# Interface substitutions in a minibinder against a bacterial thioredoxin family protein

The starting design is a 90-residue minibinder that rests helices 1, 3 and 4 against its target, a bacterial thioredoxin family protein.

Target sequence: MRKNGFTFLIFLLSILLFTSKGYAGELKWEHSAVSAFFKAMSEKKKIVLFVGRDECGQCRYMRTQVFESEKPAVKNLLKERFVLWFGDVDQDTDWRPVAHGLSEIPLPLICLIDPDSGNVYEDRTTGIQHGPEFYARLLKHASNEKKPGPSSSTGMSQAE

Starting design: DKRRAKQFITALRILAENKEMEREEFLKLAREKLGDKASEEEIEKALKSIQVFYFYEGDRPKIWAPVEGDNRESILEEIEELSEILEEEE

Here is the predicted structure of the unmutated complex.
């Protein structure tokens, strides 16, 4: 985004001929709907909601093999373009409205949310997604920082 | 974007403090609180931004209430914390 000034400052601090290896930093997870929406509004980002529990094998797969994979494409995209919201099914209830209309919620529930448009229910999945599929899903949402307007024929275009 | 974040917090506070109201009553309060600084489009977006925190009740038109009732007090506490952050940045 527009943080190039910090990149230059960090570069200057590395003039000692020792480069600190720039790993993608640790992912930061919001733990409430309020904080997630507030941060997403503040940063003009969409939200990835991940609903799960610590003792869930598929949840662990998503965390360790997809989000925190050593191949950092997903992690970098999550860190740069999304606000991350963890809903703990054992500790939290504020994620439940996002699950509205689902008769069963196999873990993990993974939702892509646009906080500005109210597109809360349009991109929800249960179960795991492997890295390539999840990356493509993220990329679709990250490539459009603003909500697409409704497609409209203005009367000057042609009929469909 | 602090502007949209402030609008979100304002909208969420109206909902959390009032429990239940008609949609038009919500919009009236939102116009009063956001004033001339927010367009009608922005006010509608603020209402949409809090949709995970409310629902329509049965066949009653335009009734707003906190979704998941027990978390209202937690929501109000977070709103106060975030409001203090926003005021500090002014």
């Amino acid at each position: 985004m527009r943080k190039n000034g910090f990149t230059f400052l960090i570069f200057l601090l590395s003039i000692l001929l020792f480069t600190s290896k720039g790993y993608a930093g640790e992912l930061k997870w919001e733990h409430s709907a309020v904080s997630a929406f507030f941060k997403a509004m503040s940063e003009k980002k969409k939200i990835v909601l991940f609903v799960g529990r610590d003792e869930c094998g598929q949840c662990r797969y998503m965390r360790t093999q997809v989000f925190e994979s050593e191949k950092p494409a997903v992690k970098n995209l999550l860190k740069e373009r999304f606000v991350l919201w963890f809903g703990d099914v054992d500790q939290d209830t504020d994620w439940r409205p996002v699950a509205h209309g689902l008769s069963e919620i196999p873990l993990p529930l993974i939702c892509l949310i646009d906080p500005d448009s109210g597109n809360v229910y349009e991109d929800r999945t249960t179960g795991i997604q492997h890295g390539p599929e999840f990356y493509a899903r993220l990329l679709k949402h990250a490539s459009n920082e603003k909500k697409p307007g409704p497609s409209s024929s203005t009367g000057m275009s042609q009929a469909e | 974007d602090k502007r949209r974040a402030k609008q979100f917090i304002t909208a969420l506070r109206i909902l959390a403090e009032n429990k239940e109201m008609e949609r038009e009553e919500f919009l009236k309060l939102a116009r009063e609180k956001l004033g001339d600084k927010a367009s009608e489009e922005e006010i509608e977006k603020a209402l949409k931004s809090i949709q995970v925190f409310y629902f329509y009740e049965g066949d009653r038109p335009k009734i707003w209430a906190p979704v998941e009732g027990d978390n209202r007090e937690s929501i109000l506490e977070e709103i106060e914390e975030l409001s203090e952050i926003l005021e500090e940045e002014e």

Residues belong to the binder unless labelled as the target's. On helix 1, Ala5, Phe8, Ile9 and Leu12 cover a largely hydrophobic helical face formed by target Val34, Phe37, Phe38, Met41 and Ser42. Helix 4 meets the same face through Ile75, Leu82 and Leu86, while Glu78 hydrogen-bonds to target Ser32. On helix 3, Val52 touches target Phe37 and Pro97, Phe53 meets target Ala33 and Val34, and Lys48 and Gln51 lie along the loop carrying target Ser117 and Gly118.

All structures, and the effect of every substitution, are computed predictions rather than measurements.

## Helix 1 and its flanking contacts

In step 1, the predicted effect of Ala5→Val/Leu12→Phe on binding is a large reduction from the starting design, which remains the baseline, meaning the best design so far. Val5 keeps alanine's contacts with target Phe38 and Ser42 and adds target Met41. Phe12, like leucine, meets target Val34, but Phe53 loses touch with that residue. One or both larger side chains may crowd a closely fitted surface.

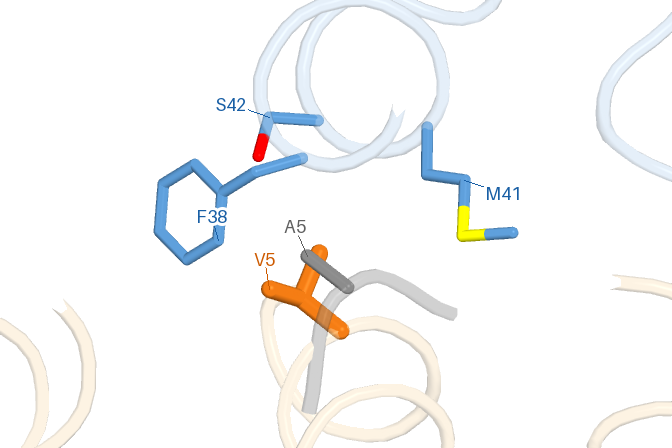
Ala5→Val beside target Phe38, Met41 and Ser42, with the old side chain gray, the new one orange and target residues blue. Only one of the repeated predictions is pictured each time, with dashes for its possible hydrogen bonds; the discussion ignores those that don't recur across predictions.

In step 2, the modelled affinity of the Phe8→Leu/Lys45→Asn variant comes out far behind the baseline. Phe8 ordinarily lies against target Phe37, Phe38 and Met41, whereas Lys45 only grazes target Asp116. The variant cannot be placed reliably on the target. Removing the ring from an aromatic cluster is the likelier cause, although the substitutions are not separated.

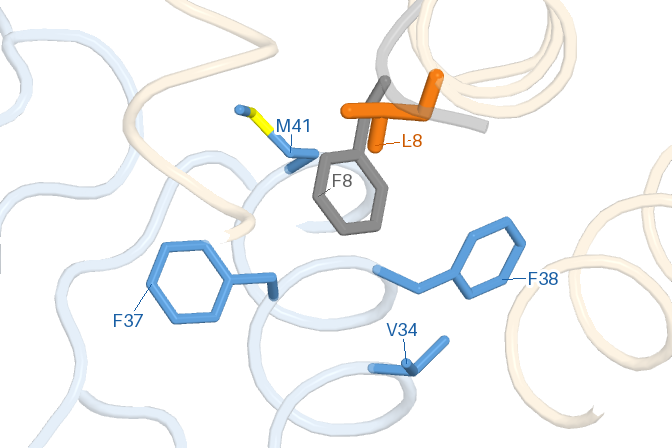
Phe8→Leu, overlaid on the earlier pose, with target Val34, Phe37, Phe38 and Met41.

Step 3, Phe8→Met/Leu82→Ile, gives a far worse predicted binder. Both original residues touch target Phe38, and no dependable arrangement emerges for their replacements. Since methionine and isoleucine are also nonpolar, hydrophobicity alone appears insufficient at one or both positions.

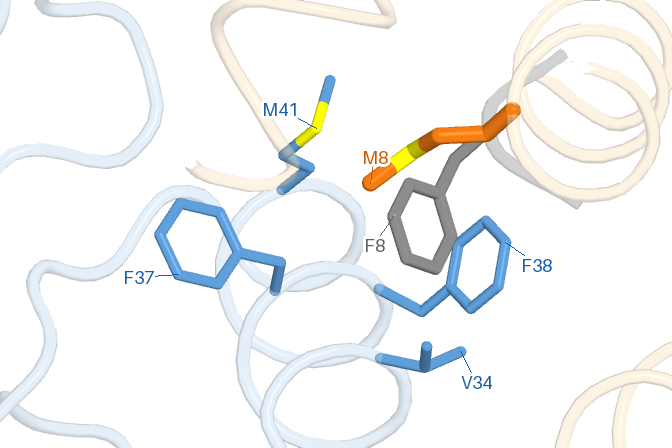
Phe8→Met with target Val34, Phe37, Phe38 and Met41.

In step 4, Ile9→Leu/Lys48→Arg is predicted to stabilize the complex. Leu9 retains isoleucine's contact with target Phe38. Where Lys48 leans on target Ser117, Arg48 hydrogen-bonds to the backbone of target Asp116 and touches target Gly118. A guanidinium group offers several donors to a loop's exposed carbonyls, which may explain the gain, though leucine could also fit better. Both substitutions enter the baseline.

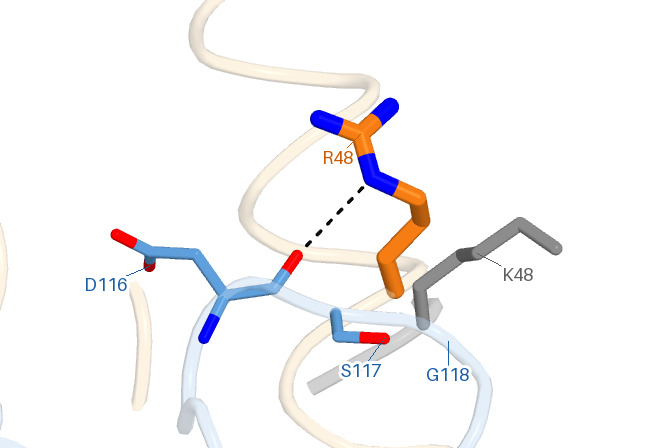
Lys48→Arg with target Asp116, Ser117 and Gly118.

In step 5, the computed effect of Asp1→Tyr/Leu82→Asp is a large loss of binding. Asp1 makes backbone hydrogen bonds with target Met41 and Ser42 and touches target Lys44, while Tyr1 holds no persistent contact. Asp82 still meets target Phe38, but sets a carboxylate against a ring previously covered by leucine. Desolvating that charge is probably costly, and the released N-terminus may contribute.

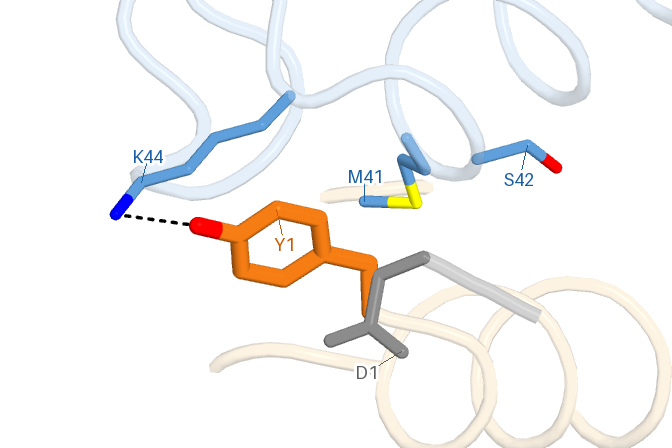
Asp1→Tyr with target Met41, Ser42 and Lys44.

## The hydrophobic face and the loop after helix 3

In step 6, the predicted affinity of Val52→Ile/Trp64→Asp/Leu82→Tyr comes out about even, and the baseline stands. Ile52 keeps valine's contacts with target Phe37 and Val120 and adds target Trp85 and Val98. Tyr82 extends from target Phe38 to target Val34 and hydrogen-bonds to target Ser35. Asp64, however, gives up tryptophan's contacts with target Arg96 and Pro97. Gains and losses may cancel, or each may be small.

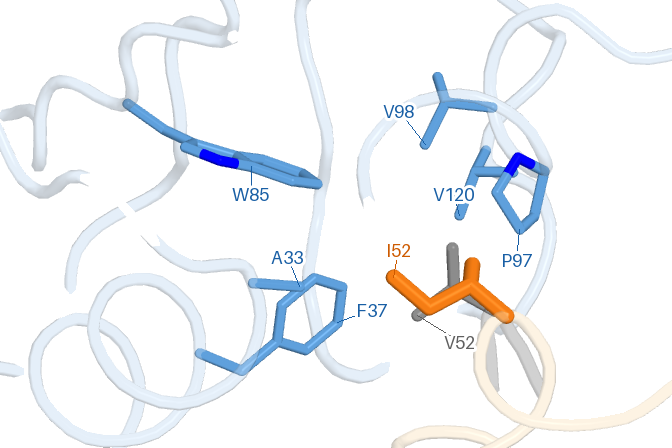
Val52→Ile with target Phe37, Trp85, Val98 and Val120.

Step 7, Ala5→Ile/Phe8→Leu/Leu86→Phe, yields a much weaker binder in the prediction. All three original residues touch target Phe38, and the variant's placement is uncertain. Adding bulk at two positions while removing the Phe8 ring plausibly spoils the fit around that target side chain.

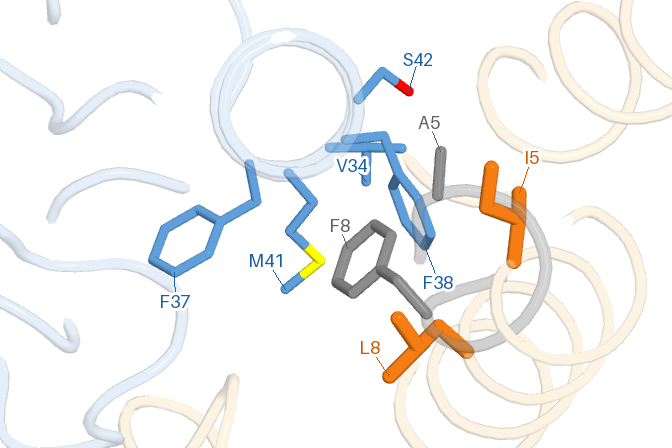
Phe8→Leu and Ala5→Ile with target Val34, Phe37, Phe38, Met41 and Ser42.

In step 8, Trp64→Phe/Glu78→Thr strongly destabilizes the modelled complex, and no binding mode is well defined. In the baseline, Trp64 rests on target Arg96 and Pro97, while Glu78 hydrogen-bonds to target Ser32 and touches target Val34. Because step 6 tolerates losing tryptophan, suspicion falls on Thr78, which is uncharged and may be too short to reach the serine.

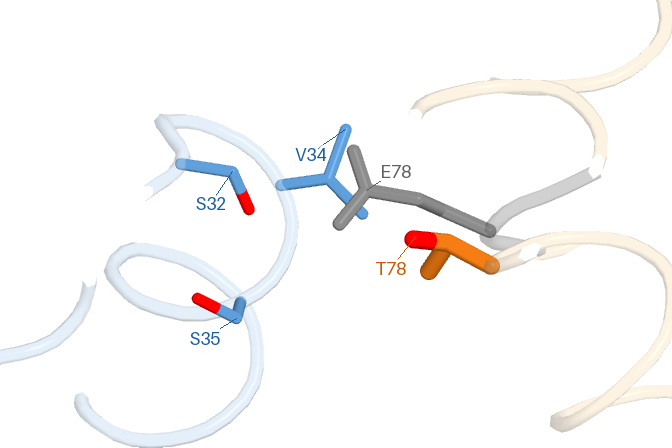
Glu78→Thr with target Ser32, Val34 and Ser35.

In step 9, the expected effect of Trp64→Val/Leu86→Met on binding is roughly neutral, and neither is kept. Met86 takes over leucine's contact with target Phe38, as suits a nonpolar chain of similar size. Val64 lets go of target Arg96 and Pro97, again suggesting that these tryptophan contacts are dispensable.

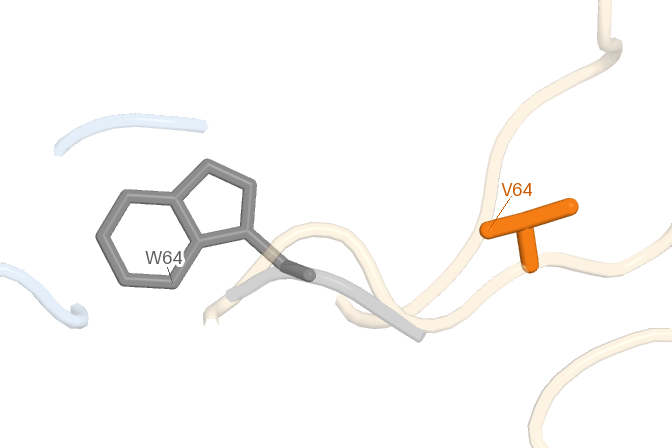
Trp64→Val, with the earlier binder overlaid on the new pose and no target residue near enough to draw.

In step 10, the computed affinity of Asp1→Ile/Phe8→Lys falls far behind the baseline. The variant has no trustworthy placement, so the fate of the Asp1 backbone bonds to target Met41 and Ser42 is unknown. Lysine would bring a charge into the nonpolar site that Phe8 fills among target Phe37, Phe38 and Met41, a likely source of the penalty.

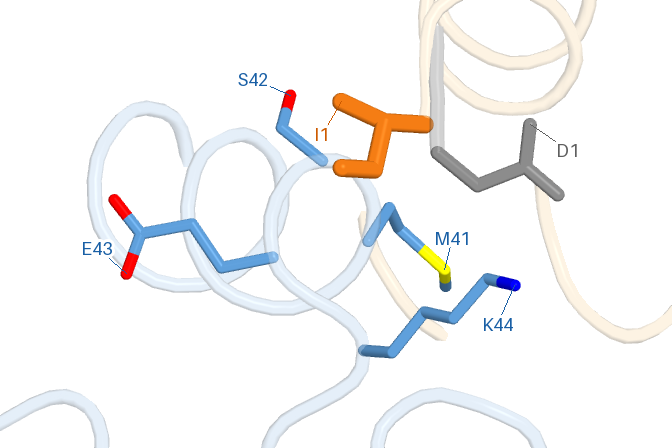
Asp1→Ile, overlaid on the earlier pose, with target Met41, Ser42, Glu43 and Lys44.

Step 11, Ala5→Phe/Glu41→Tyr/Leu86→Trp, produces a far poorer predicted binder, whose position on the target is unresolved. Glu41 has no lasting target contact to lose, whereas Ala5 and Leu86 both adjoin target Phe38. Large rings at those two positions may hold helices 1 and 4 off the surface.

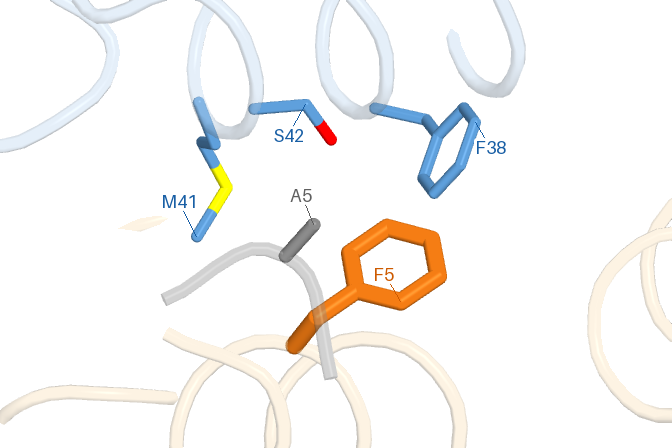
Ala5→Phe with target Phe38, Met41 and Ser42.

## Helix 3 and the neighboring helices

In step 12, Leu9→Val/Phe53→Leu is predicted to destabilize the complex greatly. Val9 still reaches target Phe38, but Leu53 touches only target Ala33, losing phenylalanine's contact with target Val34. The binder shifts, and Ser49 gains a hydrogen bond to the backbone of target Pro115. That bond apparently cannot compensate for shrinking two hydrophobic side chains.

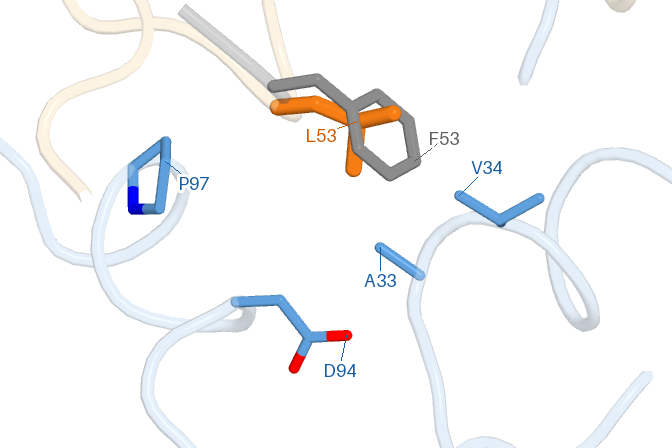
Phe53→Leu, with the earlier binder overlaid on the new pose, beside target Ala33, Val34, Asp94 and Pro97.

In step 13, the modelled effect of Gln51→Ile/Pro66→Val on binding is about neutral, leaving the baseline in place. Ile51 touches target Gly118 as glutamine does, and Val66 loses proline's faint contact with target Thr93. Neither contact seems to demand the original side chain.

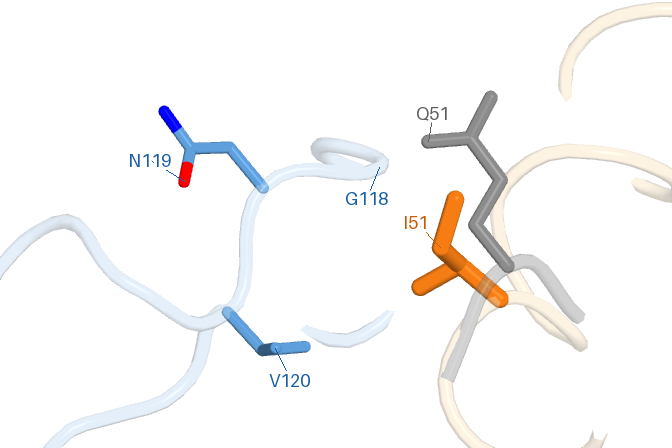
Gln51→Ile with target Gly118, Asn119 and Val120.

In step 14, the predicted affinity of Ala5→Gly/Val67→Tyr comes out ahead, and both are carried forward. Whereas alanine sits against target Phe38 and Ser42, glycine only brushes these and target Met41. Position 67 makes no sustained contact before or after. The binder shifts: Asp1 releases target Met41, Ser42 and Lys44, Lys2 meets target Ser42, and Lys45 and Arg48 settle against target Asp116. Removing the methyl group may permit this reseating, although an indirect role for Tyr67 cannot be excluded.

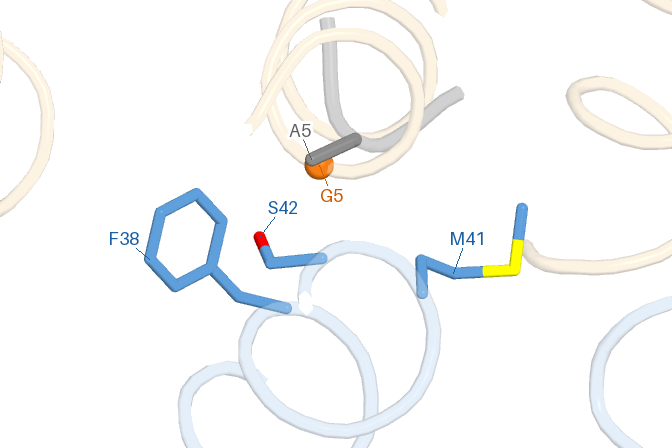
Ala5→Gly with target Phe38, Met41 and Ser42.

Step 15, Phe8→Leu/Gln51→Asn/Phe53→Met, is computed to give a far worse binder, with no reliable orientation. In the baseline, the two phenylalanines together cover target Ala33, Val34, Phe37, Phe38 and Met41, while Gln51 touches target Gly118. Given the tolerance of position 51 in step 13, the missing rings are the more probable cause.

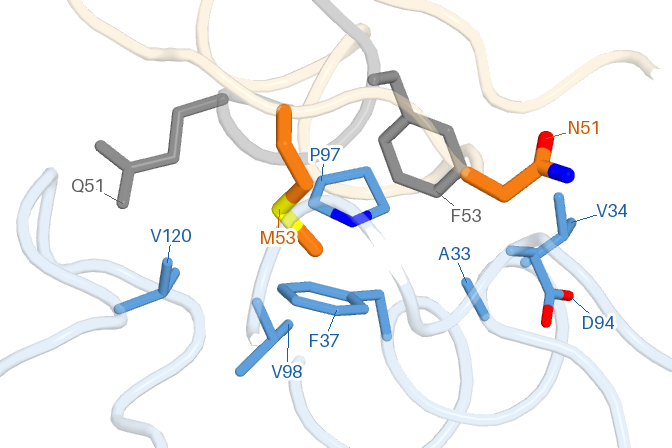
Phe53→Met and Gln51→Asn with target Ala33, Val34, Phe37, Pro97 and Val120.

In step 16, Glu44→Asp/Val52→Met/Glu68→Asp stabilizes the predicted complex, and all three join the baseline. Val52 by now touches only target Phe37, whereas Met52 also reaches target Trp85, Pro97, Val98 and Val120. Lys2, Trp64 and Pro66 gain contacts with target Phe38, Arg96 and Thr93, respectively, and Gln51 draws back from target Gly118.

Positions 44 and 68 hold no regular target contact in either form, so methionine filling a hydrophobic pocket is the simplest explanation, though it is not tested alone. Its long, flexible chain may fit better than the branched isoleucine of step 6.

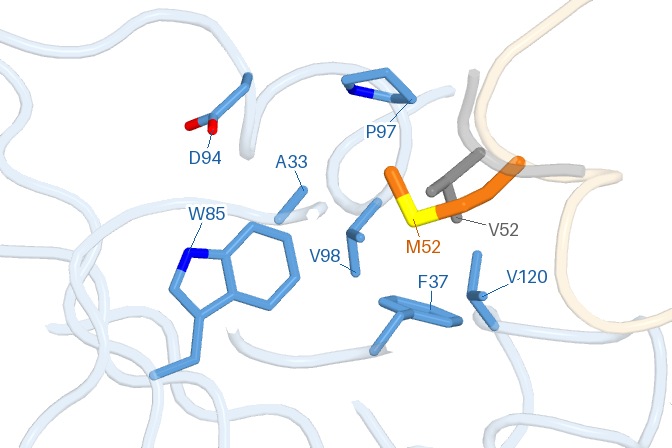
Val52→Met with target Phe37, Trp85, Pro97, Val98 and Val120.

## Helix 4 and the interface rim

In step 17, the predicted effect of Gln51→Arg/Leu82→Tyr on binding is essentially neutral, and neither is adopted. Arg51 turns a glancing contact with target Gly118 into a firmer one and reaches target Met156. Tyr82 keeps leucine's contact with target Phe38 and hydrogen-bonds to target Ser35. Arg4 gains a salt bridge to target Asp116, while Lys2 leaves target Phe38. The new polar contacts may do little more than replace interactions with water.

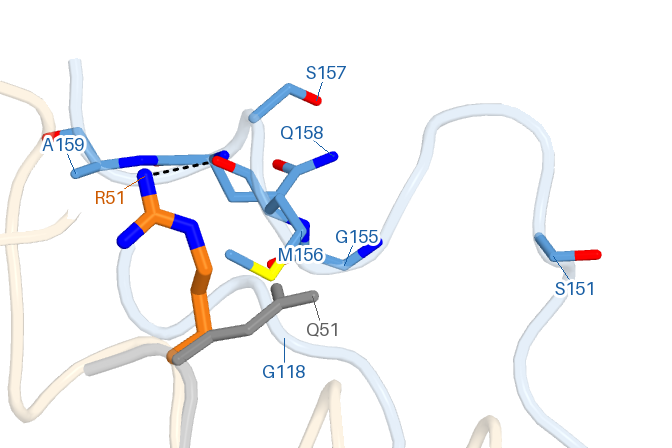
Gln51→Arg with target Gly118, Ser151, Met156 and neighboring residues.

In step 18, the modelled affinity of Leu29→Gln/Leu82→Tyr comes out behind the baseline. Tyr82 again touches target Phe38 and adds the bond to target Ser35. The binder shifts, with Arg4 pairing with target Asp116 and Gln51 meeting target Gly118, while Lys2 loses target Phe38 and Trp64 loses target Arg96. Neither residue at position 29, on helix 2, engages the target. Since Tyr82 appears in two neutral variants, the polar Gln29 may act indirectly, perhaps by disturbing the binder's own packing.

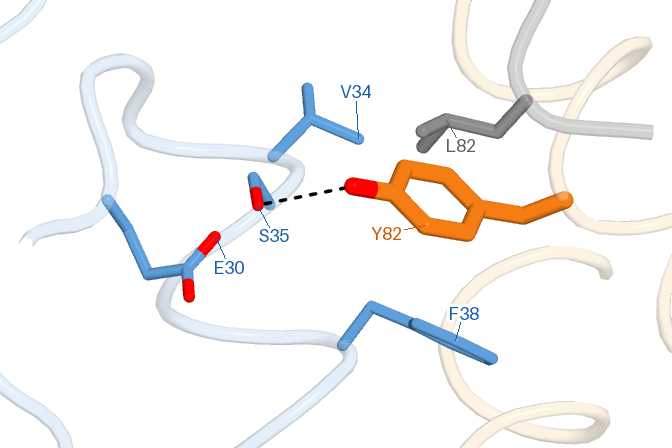
Leu82→Tyr with target Glu30, Val34, Ser35 and Phe38.

## The interface as a whole

The best design is that of step 16, carrying Ala5→Gly/Ile9→Leu/Glu44→Asp/Lys48→Arg/Val52→Met/Val67→Tyr/Glu68→Asp. It is predicted to bind far better than the starting design, and its interface is modelled with confidence.

Final design: DKRRGKQFLTALRILAENKEMEREEFLKLAREKLGDKASEEEIDKALRSIQMFYFYEGDRPKIWAPYDGDNRESILEEIEELSEILEEEE

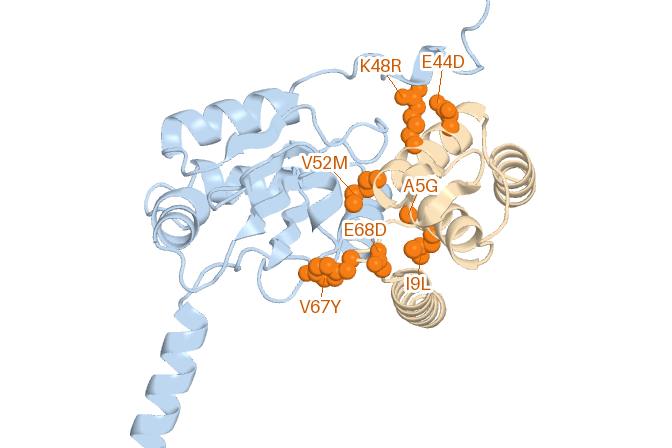
The final complex, with the target pale blue, the binder pale orange and side chains that differ from the start as orange spheres.

The predictions favor close hydrophobic coverage of target Val34, Phe37, Phe38 and Met41, although every positional preference is inferred from combined substitutions. Aromatic rings at Phe8 and Phe53 appear central, supported by Leu9, Leu12, Ile75, Leu82 and Leu86. Position 5 does best with a very small residue, and position 52 with a long, flexible one such as methionine, reaching toward target Trp85 and Val98. At the edges, the favored design places Lys45 and Arg48 by target Asp116 and keeps Glu78 within hydrogen-bonding reach of target Ser32.

The predictions argue against replacing either phenylalanine, enlarging position 5, shortening Glu78 or putting charge at position 8 or 82. Aromatic residues at positions 12 and 86, valine at 9 and glutamine at 29 occur only in variants with weaker predicted binding. Positions 51, 64 and 66 appear more permissive, and extra contacts at the rim bring no assured gain.